Mutating a nanobody against Fulvivirga phosphoribosylpyrophosphate synthetase

The target is phosphoribosylpyrophosphate synthetase from Fulvivirga, possibly just one domain of it: MAIHNLKPMSEVMEDLKNEGYATDFNFRNNELHNDDNGKVFKPAEVTVKEEYRFEGETNPGDSNILYVIETTSGDKGILINAYGADADVDLEEFLKGAQHEDHEYKS

The starting binder is a nanobody of 126 residues: EVQLVESGGGLVQPGGSLRLSCAASGRTFGLIVMAWYRQAPGKGRELVAGIRLLGSTKYADSVKGRFTISRDNAKNTLYLQMNSLRPEDTAVYYCAAQLAGRRNGGISDEDGYNYWGQGTLVTVSS

The predicted pose of the binder on its target:
């Protein structure tokens, strides 16, 4: 269950950008893309540092998950997926193969 | 639902400037890509410029150096500054957006845009 409802997503994104997470990655064709530099990543090249869940104002289908990502090439950025029925299940499967940092307990 | 409403179109002389705006309302979380498309009379719709959530951009070659796309994520508003306008820029300009989810395309993937505005007419003529 998401516990990160303290800030709007736009504020979280700005904070992350100021911390160096300035790439918005795009997932397609079962690969993670940085379209700014043309790099493409497999799961083993991806580390999920944190994830944030945001709820929409009007519908359950409005929820999104923001993933904070670093790659082995040093690219730092974010990736957004829908939550629930609109979720990209191929992306979820991709991220199962990625590395996940242990979070210090924050809740 | 997301609703996109364009404004700022009009008649302008060659060499002039216009600034288009697109206000997004409703379910605006997760608008991961926003873009301007245009359609000239008798032609297909084409990408003019697109911008991703964190600010990376792509422009059609025909407008590069003359047009600037920007977005204000706090206001959910997309802009297009059009300078050095030419008669061939005459078209209906459409705002479009991609939501996060199953059909995440890149900026150039027209089928990835879930929502479209009704368009605003730009006429460049003497």
């Amino acid at each position: 269950m998401a516990i990160h409802n303290l800030k709007p997503m736009s504020e979280v994104m700005e904070d992350l950008k100021n911390e160096g997470y300035a790439t918005d990655f795009n997932f397609r064709n079962n690969e993670l893309h940085n379209d700014d530099n043309g790099k493409v990543f497999k799961p083993a090249e991806v580390t999920v540092k944190e994830e944030y869940r945001f709820e929409g104002e009007t519908n359950p289908g409005d929820s999104n998950i923001l993933y904070v990502i670093e790659t082995t090439s040093g690219d730092k950025g974010i990736l957004i997926n829908a939550y629930g029925a609109d979720a990209d299940v191929d992306l979820e499967e991709f991220l199962k193969g990625a590395q996940h940092e242990d979070h210090e307990y924050k809740s | 639902e997301v609703q996109l409403v364009e404004s700022g179109g009009g008649l302008v002389q060659p060499g002039g400037s216009l600034r288009l705006s697109c206000a997004a309302s409703g379910r605006t979380f997760g608008l991961i890509v926003m873009a301007w498309y245009r359609q000239a009379p008798g032609k297909g719709r084409e990408l003019v410029a697109g911008i991703r959530l964190l600010g990376s951009t792509k422009y059609a070659d025909s407008v590069k150096g003359r047009f600037t796309i920007s977005r204000d994520n706090a206001k959910n508003t997309l802009y297009l500054q059009m300078n050095s306008l030419r008669p061939e820029d005459t078209a209906v300009y459409y705002c479009a957006a991609q939501l996060a989810g199953r059909r995440n395309g890149g900026i150039s993937d027209e089928d990835g845009y879930n929502y479209w505005g009704q368009g605003t007419l730009v006429t460049v003529s003497s």

The site combines exposed hydrophobic target residues, including M13, I78 and I80, with acidic ones, including D24, D36, D62 and D86. All three binding loops of the nanobody reach it: CDR1 through R27, F29 and I32, CDR2 through R52, L53, L54 and S56, and CDR3 through A100 and G105. Numbering runs sequentially along each chain and follows no antibody scheme.

The structures and binding effects described here all come from computation, and none has been measured. Each candidate is made from the best design so far, called the parent, and is compared with it.

The first candidate carries G101F and G106N in CDR3, and its predicted affinity stays about level with the parent's. Binder G101 only grazes the target, whereas the phenylalanine lies against target A82, Y83 and A87. Position 106 remains marginal, with the asparagine just reaching target D35. The pose also shifts: binder L53 gains contact with target I80, for example, while binder R27 loses its salt bridge to target D86. Gains and losses may cancel, and neither mutation is kept.

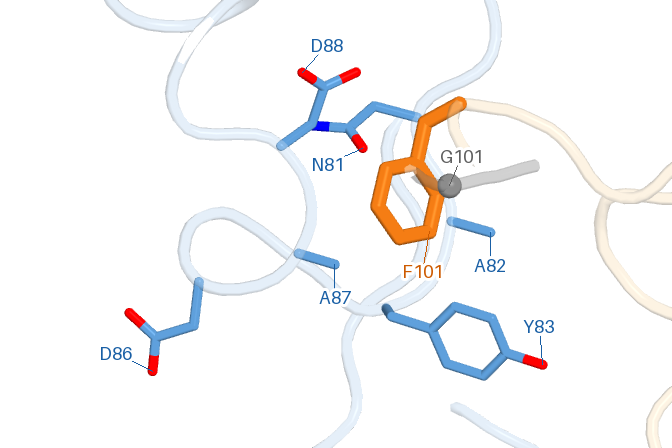
G101F is shown near target A82, Y83 and A87, with the old side chain in gray, the new one in orange and target residues in blue. In every panel, a dashed line is a polar contact in that particular model; the discussion ignores those that don't recur across predictions.

The binder bearing L54Y in CDR2 and R102D in CDR3 is predicted to perform much like the parent. Binder L54 nestles against target M13, A22, D24 and I78, and its backbone hydrogen-bonds to D24. Tyrosine keeps all of this, reaches target K17 and T23, and adds a hydrogen bond to the backbone of M13. Binder R102 only brushes target D86 and D88, and the aspartate finds no steady partner. As the pose shifts, binder A100 loses contact with target N81. There appears to be room for an aromatic ring at binder position 54, but the pair brings no net benefit and the parent stays.

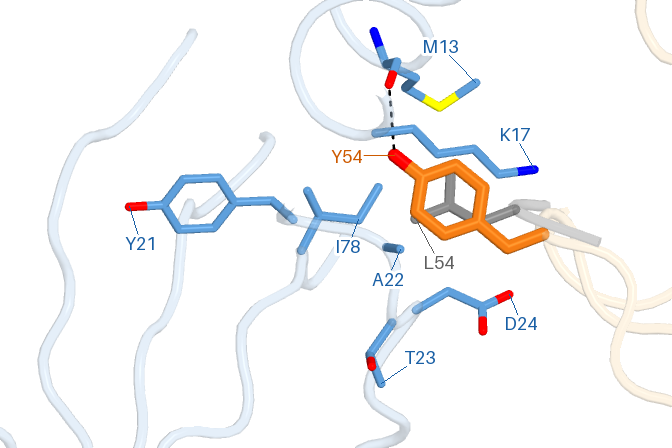
L54Y is shown with target M13, K17, A22, T23, D24 and I78.

Carrying R52P and R102G, the binder is expected to attach less firmly than the parent. In CDR2, R52 forms a salt bridge with target D24, hydrogen-bonds to the backbone of D24 and F25, and rests against N26. Proline has neither the charge nor the hydrogen-bond donors for this, and it restricts the loop's shape. That makes it a likelier cause than the loss of the peripheral binder R102, although the two are not separated and the candidate cannot be placed reliably on the target.

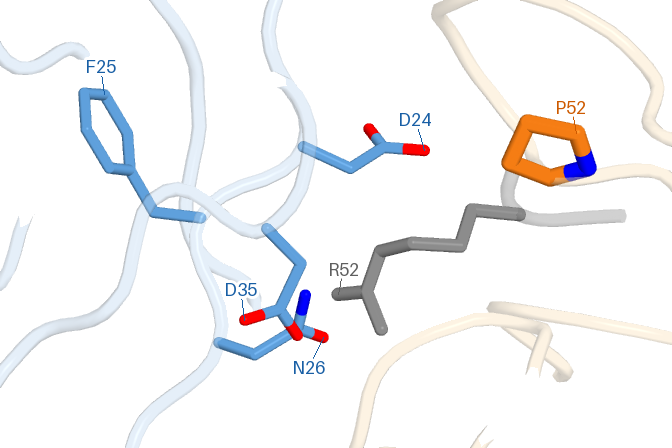
R52P is shown with target D24, F25, N26 and D35.

Next comes the binder with L54D and G101Y, which falls far below the parent in predicted binding. It has no dependable pose, so any explanation is an inference from the parent. Aspartate would put a negative charge where leucine meets hydrophobic target M13 and I78, right beside the like charge of target D24. The tyrosine may contribute too, though a similar ring was accommodated at binder position 101 in the first candidate.

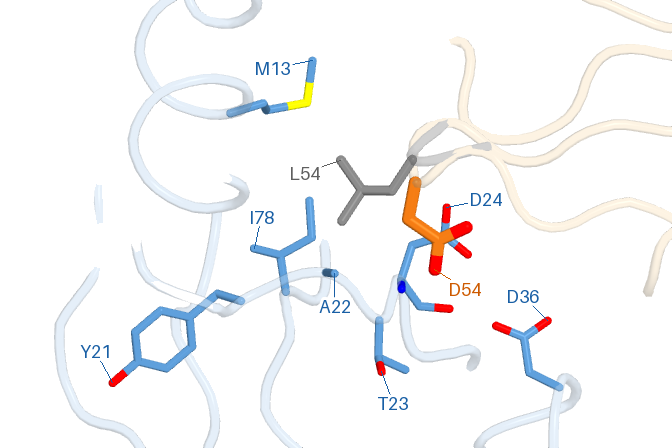
L54D, laid onto the parent's pose, is shown with target M13, A22, D24 and I78.

Predicted binding strength for the A100W and G105T variant is lower than for the parent. Both mutations alter CDR3 contacts: the methyl group of A100 sits against target I80 and N81, and the backbone of G105 hydrogen-bonds to target N26. Tryptophan may be too large for the alanine's space, and the branched threonine may resist a backbone shape that glycine adopts easily. The modelled placement is too uncertain to distinguish these possibilities.

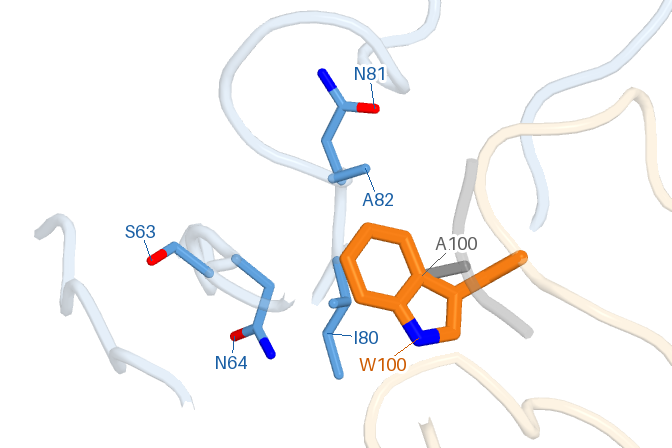
A100W is shown with target N64, I80, N81 and A82.

With R27H in CDR1 and G105L in CDR3, the parent's predicted affinity is roughly retained. Binder R27 makes salt bridges to target D62 and D86 and a hydrogen bond to the backbone of G61. Histidine trades these for hydrogen bonds to the side chain and backbone of target D62. The leucine loses glycine's hydrogen bond to target N26 and only skims that residue. Even on this acidic surface, then, the arginine's salt bridges look replaceable. The parent is unchanged.

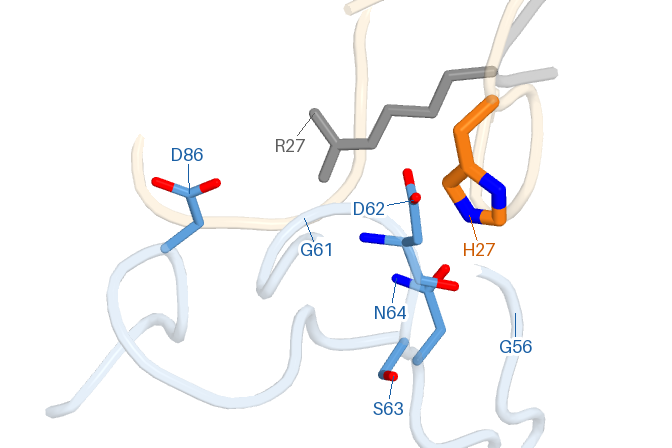
R27H is shown with target G61, D62 and D86.

The binder bearing F29R and L54K is predicted to underperform the parent by a wide margin. In the parent, CDR1 residue F29 lies against target E55 and G56, while L54 covers the patch around target M13 and I78. Positive charges might seem a natural match for nearby target E55 and D24, yet no convincing pose emerges. One plausible cost is pulling lysine's charged tip out of water onto a hydrophobic surface, but this pair alone cannot assign the loss to either mutation.

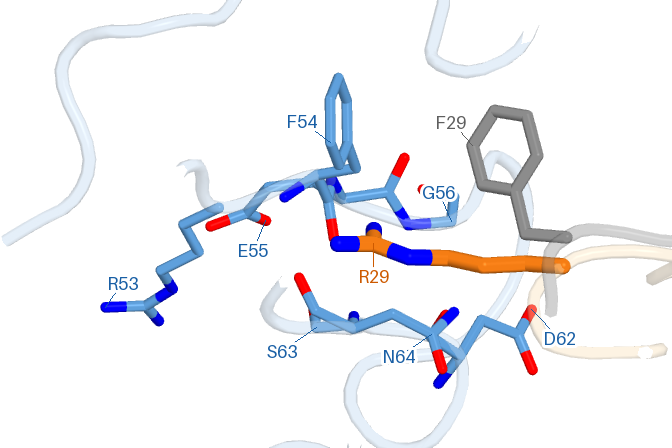
F29R, laid onto the parent's pose, is shown with target E55, G56, D62 and N64.

Carrying R52K and A100I, the binder is expected to hold the target less firmly than the parent does. Lysine keeps the charge of binder R52 but lacks the flat guanidinium group that can donate several hydrogen bonds around target D24 and F25. Isoleucine keeps position 100 hydrophobic but adds branched bulk against target I80 and N81. The new contacts cannot be read with confidence, and either change could be responsible. Staying within a chemical class does not guarantee the same fit.

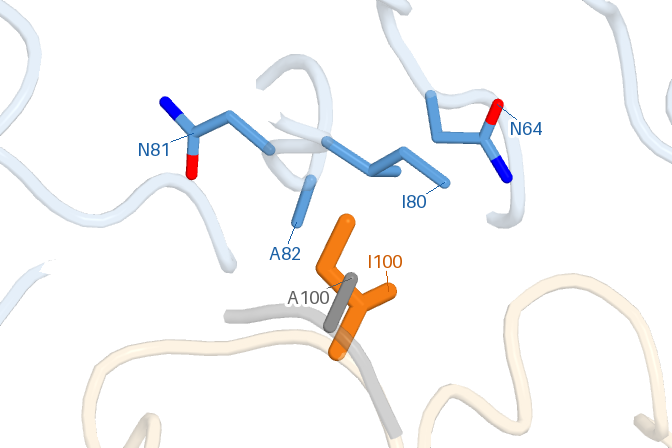
A100I is shown with target N64, I80, N81 and A82.

Here the binder carries N104G alone, and it roughly matches the parent in modelled binding. This CDR3 asparagine makes only glancing contact with target N26, F27, R28 and I80, and glycine still grazes F27 and R28. The side chain seems to contribute little, and the mutation is not carried forward.

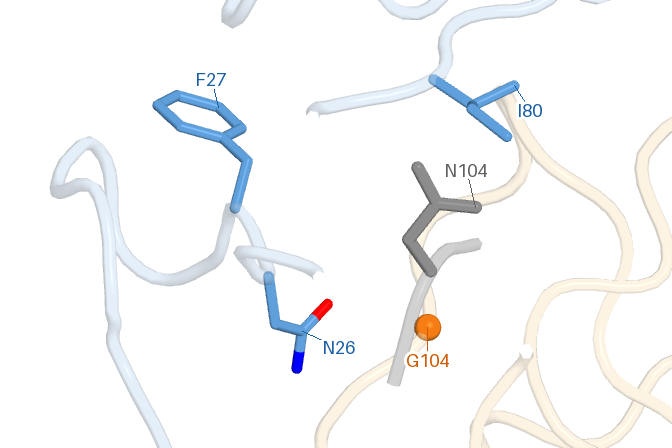
N104G is shown with target N26, F27 and I80.

Computed binding strength for the G105Q variant seems level with the parent's. Like leucine before it, glutamine gives up the backbone hydrogen bond to target N26 and keeps only a light touch there. In this parent, that bond can apparently be lost at little cost. The starting design remains the parent.

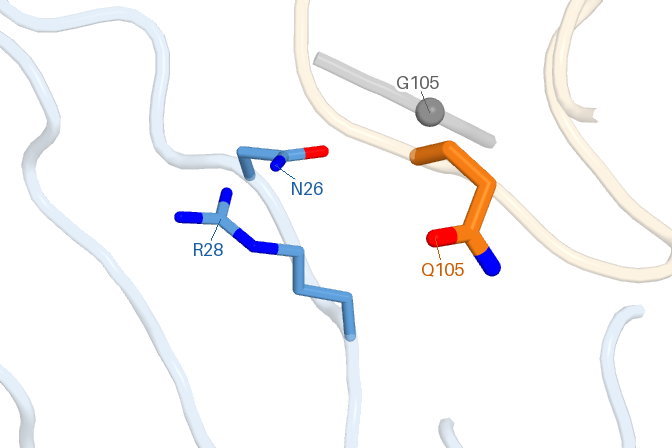
G105Q is shown with target N26 and R28.

With A100W and G101Q, predicted affinity is diminished relative to the parent. Two small neighbors in CDR3 become much larger where the loop passes target I80, N81 and A82, and the candidate has no well-defined pose. All three candidates that enlarge binder A100 have now lost ground. Each has a second mutation, so crowding at position 100 remains an inference, but it is the simplest shared explanation.

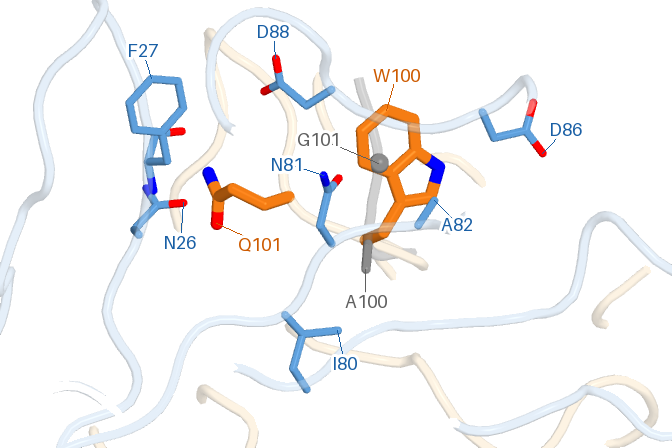
G101Q and A100W, laid onto the parent's pose, are shown with target I80, N81, A82, D86 and D88.

The binder bearing F29Q and G105Q is predicted to outperform the parent. Where phenylalanine leaned on target E55 and G56, binder Q29 rests against target M9 and hydrogen-bonds to N64 and the backbone of D62. An amide can both donate and accept hydrogen bonds, which may suit this polar stretch better than a ring. Binder Q105 merely brushes target N26, F27 and R28. Since G105Q alone made little difference, F29Q is the likely source of the gain. This candidate becomes the parent, with both mutations.

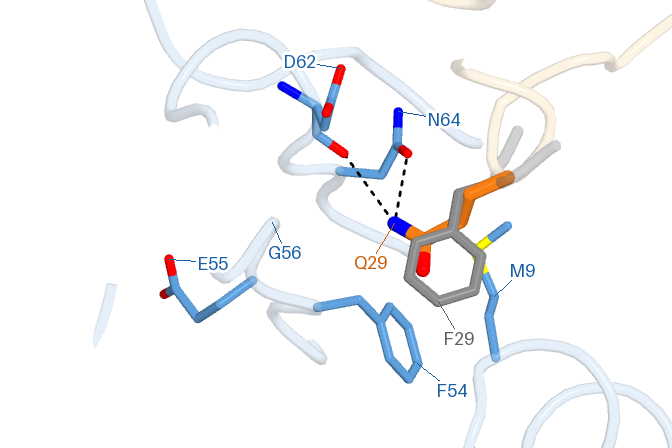
F29Q is shown with target M9, E55, G56, D62 and N64.

Carrying L54K, the binder is expected to attach far less firmly than its new parent. No trustworthy pose is available, but this time the lysine is the only change, so it is enough by itself to cause a large loss. Leucine and tyrosine can both cover target M13, A22 and I78, whereas every candidate with aspartate or lysine here fares much worse. The patch appears to want a sizeable nonpolar surface and to tolerate neither charge.

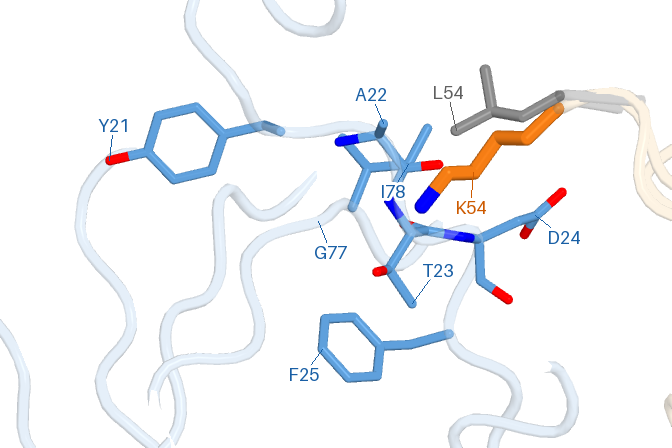
L54K, laid onto the parent's pose, is shown with target A22, T23, D24 and I78.

Now the binder carries the reversion Q105G, and it surpasses the parent in predicted binding. Glycine exchanges the glutamine's faint contacts for the original backbone hydrogen bond to target N26. That bond may be the benefit, but the same two residues were about equivalent when the binder had F29, and the contacts do not explain the difference. A change that looks neutral in one background can matter in another. The new parent differs from the start only by F29Q.

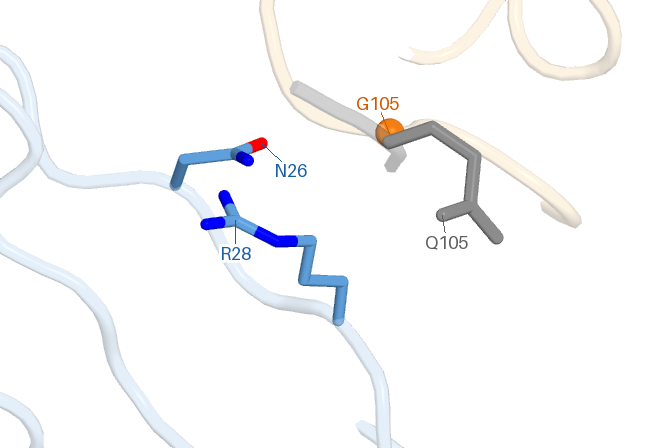
Q105G is shown with target N26 and R28.

Predicted binding strength for the T28S and N104T variant is about the same as for the parent. Binder position 28 hydrogen-bonds to target D62 through its backbone with either side chain. T104 improves on the asparagine's slight contact, forming hydrogen bonds to target N26 and the backbone of F27. Elsewhere, however, binder Q29 loses its contacts with target M9 and N64, and binder R52 comes away from target N26. The gains in CDR3 may be paid for in the other loops, and neither mutation is kept.

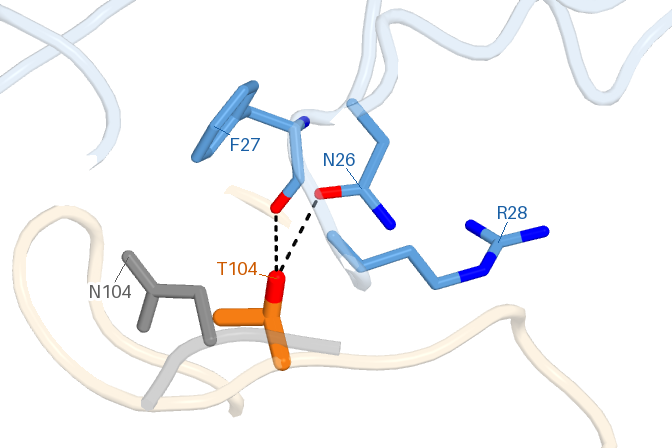
N104T is shown with target N26, F27 and R28.

With R27G and T28A in CDR1, predicted affinity improves over the parent. Binder R27 had lain against target D62 and formed a salt bridge with D86, whereas glycine only skirts N59, G61 and D62. Binder A28 keeps the backbone hydrogen bond to target D62. The new contacts appear at unmutated positions: binder G30 makes a backbone-to-backbone hydrogen bond with target G61, and framework residue N73 meets target M13. A smaller, more flexible segment may let the loop settle against the target, though neither mutation can be credited separately. Both pass into the new parent.

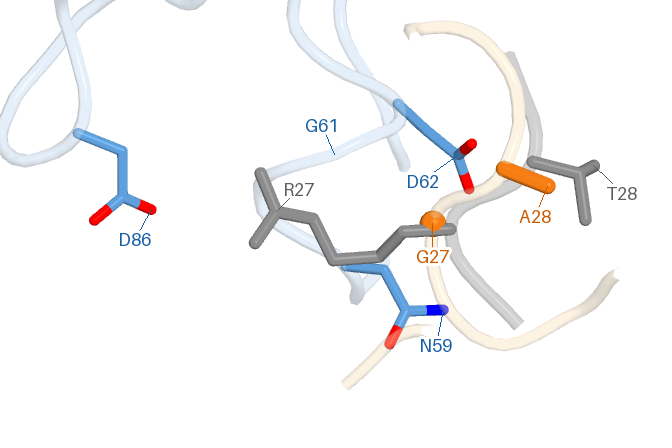
R27G and T28A are shown with target N59, G61, D62 and D86.

The binder bearing G27P is predicted to underperform the parent. Proline makes fuller contact with target D62 than glycine does, but binder A28 and Q29 lose their backbone hydrogen bonds to D62, and binder G30 loses its bond to target G61. Arginine, histidine and glycine have all been accommodated at position 27, so size is unlikely to be the problem. More probably, proline's ring constrains the backbone and pulls the following residues out of alignment.

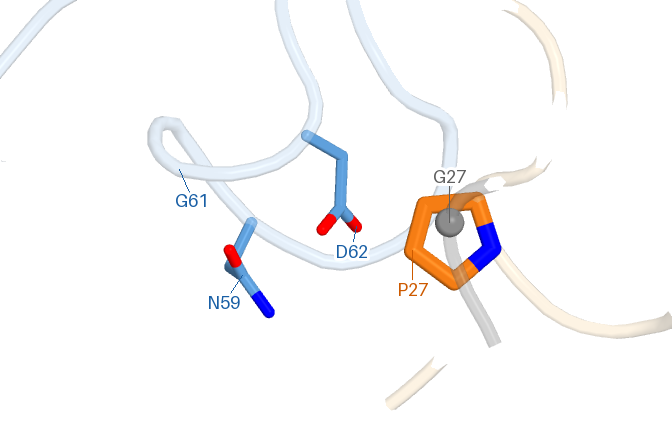
G27P is shown with target N59, G61 and D62.

The best design overall carries R27G, T28A and F29Q, has a confidently modelled interface, and is predicted to bind far better than the start: EVQLVESGGGLVQPGGSLRLSCAASGGAQGLIVMAWYRQAPGKGRELVAGIRLLGSTKYADSVKGRFTISRDNAKNTLYLQMNSLRPEDTAVYYCAAQLAGRRNGGISDEDGYNYWGQGTLVTVSS

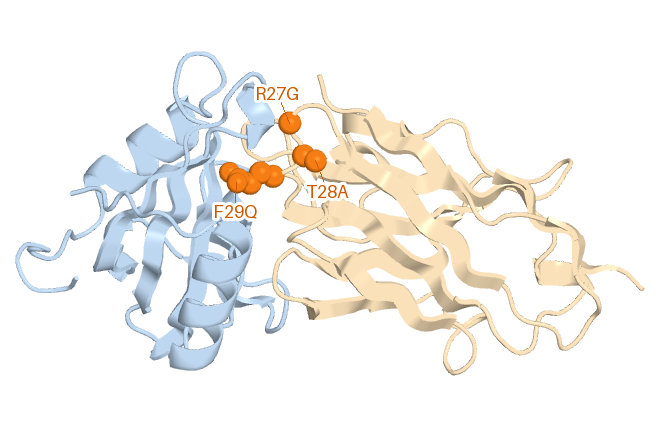
The final complex is shown with the target in pale blue, the binder in pale orange and the side chains that differ from the start as orange spheres.

Against this target, the predictions favor a CDR1 that binds largely through its backbone. Small residues at binder positions 27 and 28 go with hydrogen bonds from A28, Q29 and G30 to target G61 and D62, while the neutral, polar side chain of Q29 reaches target M9 and N64. In CDR2 they favor hydrophobic residues at 53 and 54 to cover target M13, A22, I78 and I80, with their backbones bonded to D24. They also support keeping binder R52, which in the final model lies against target D24 and forms its salt bridge with D35. In CDR3 they point to a small A100 against target I80 and N81 and, once the binder has Q29, to G105 for its backbone bond to target N26. Binder I32, S56 and N73 also make contacts, but their preferences are untested.

The clearest thing to avoid is a charge at binder position 54. Proline at 27 is also disfavored, as are bulk at 100 and replacement of R52, though these last two rest on paired mutations. Extra contacts at 101 or 104 bring no predicted gain in the candidates tried, so any new contact should be weighed against what the rest of the interface gives up.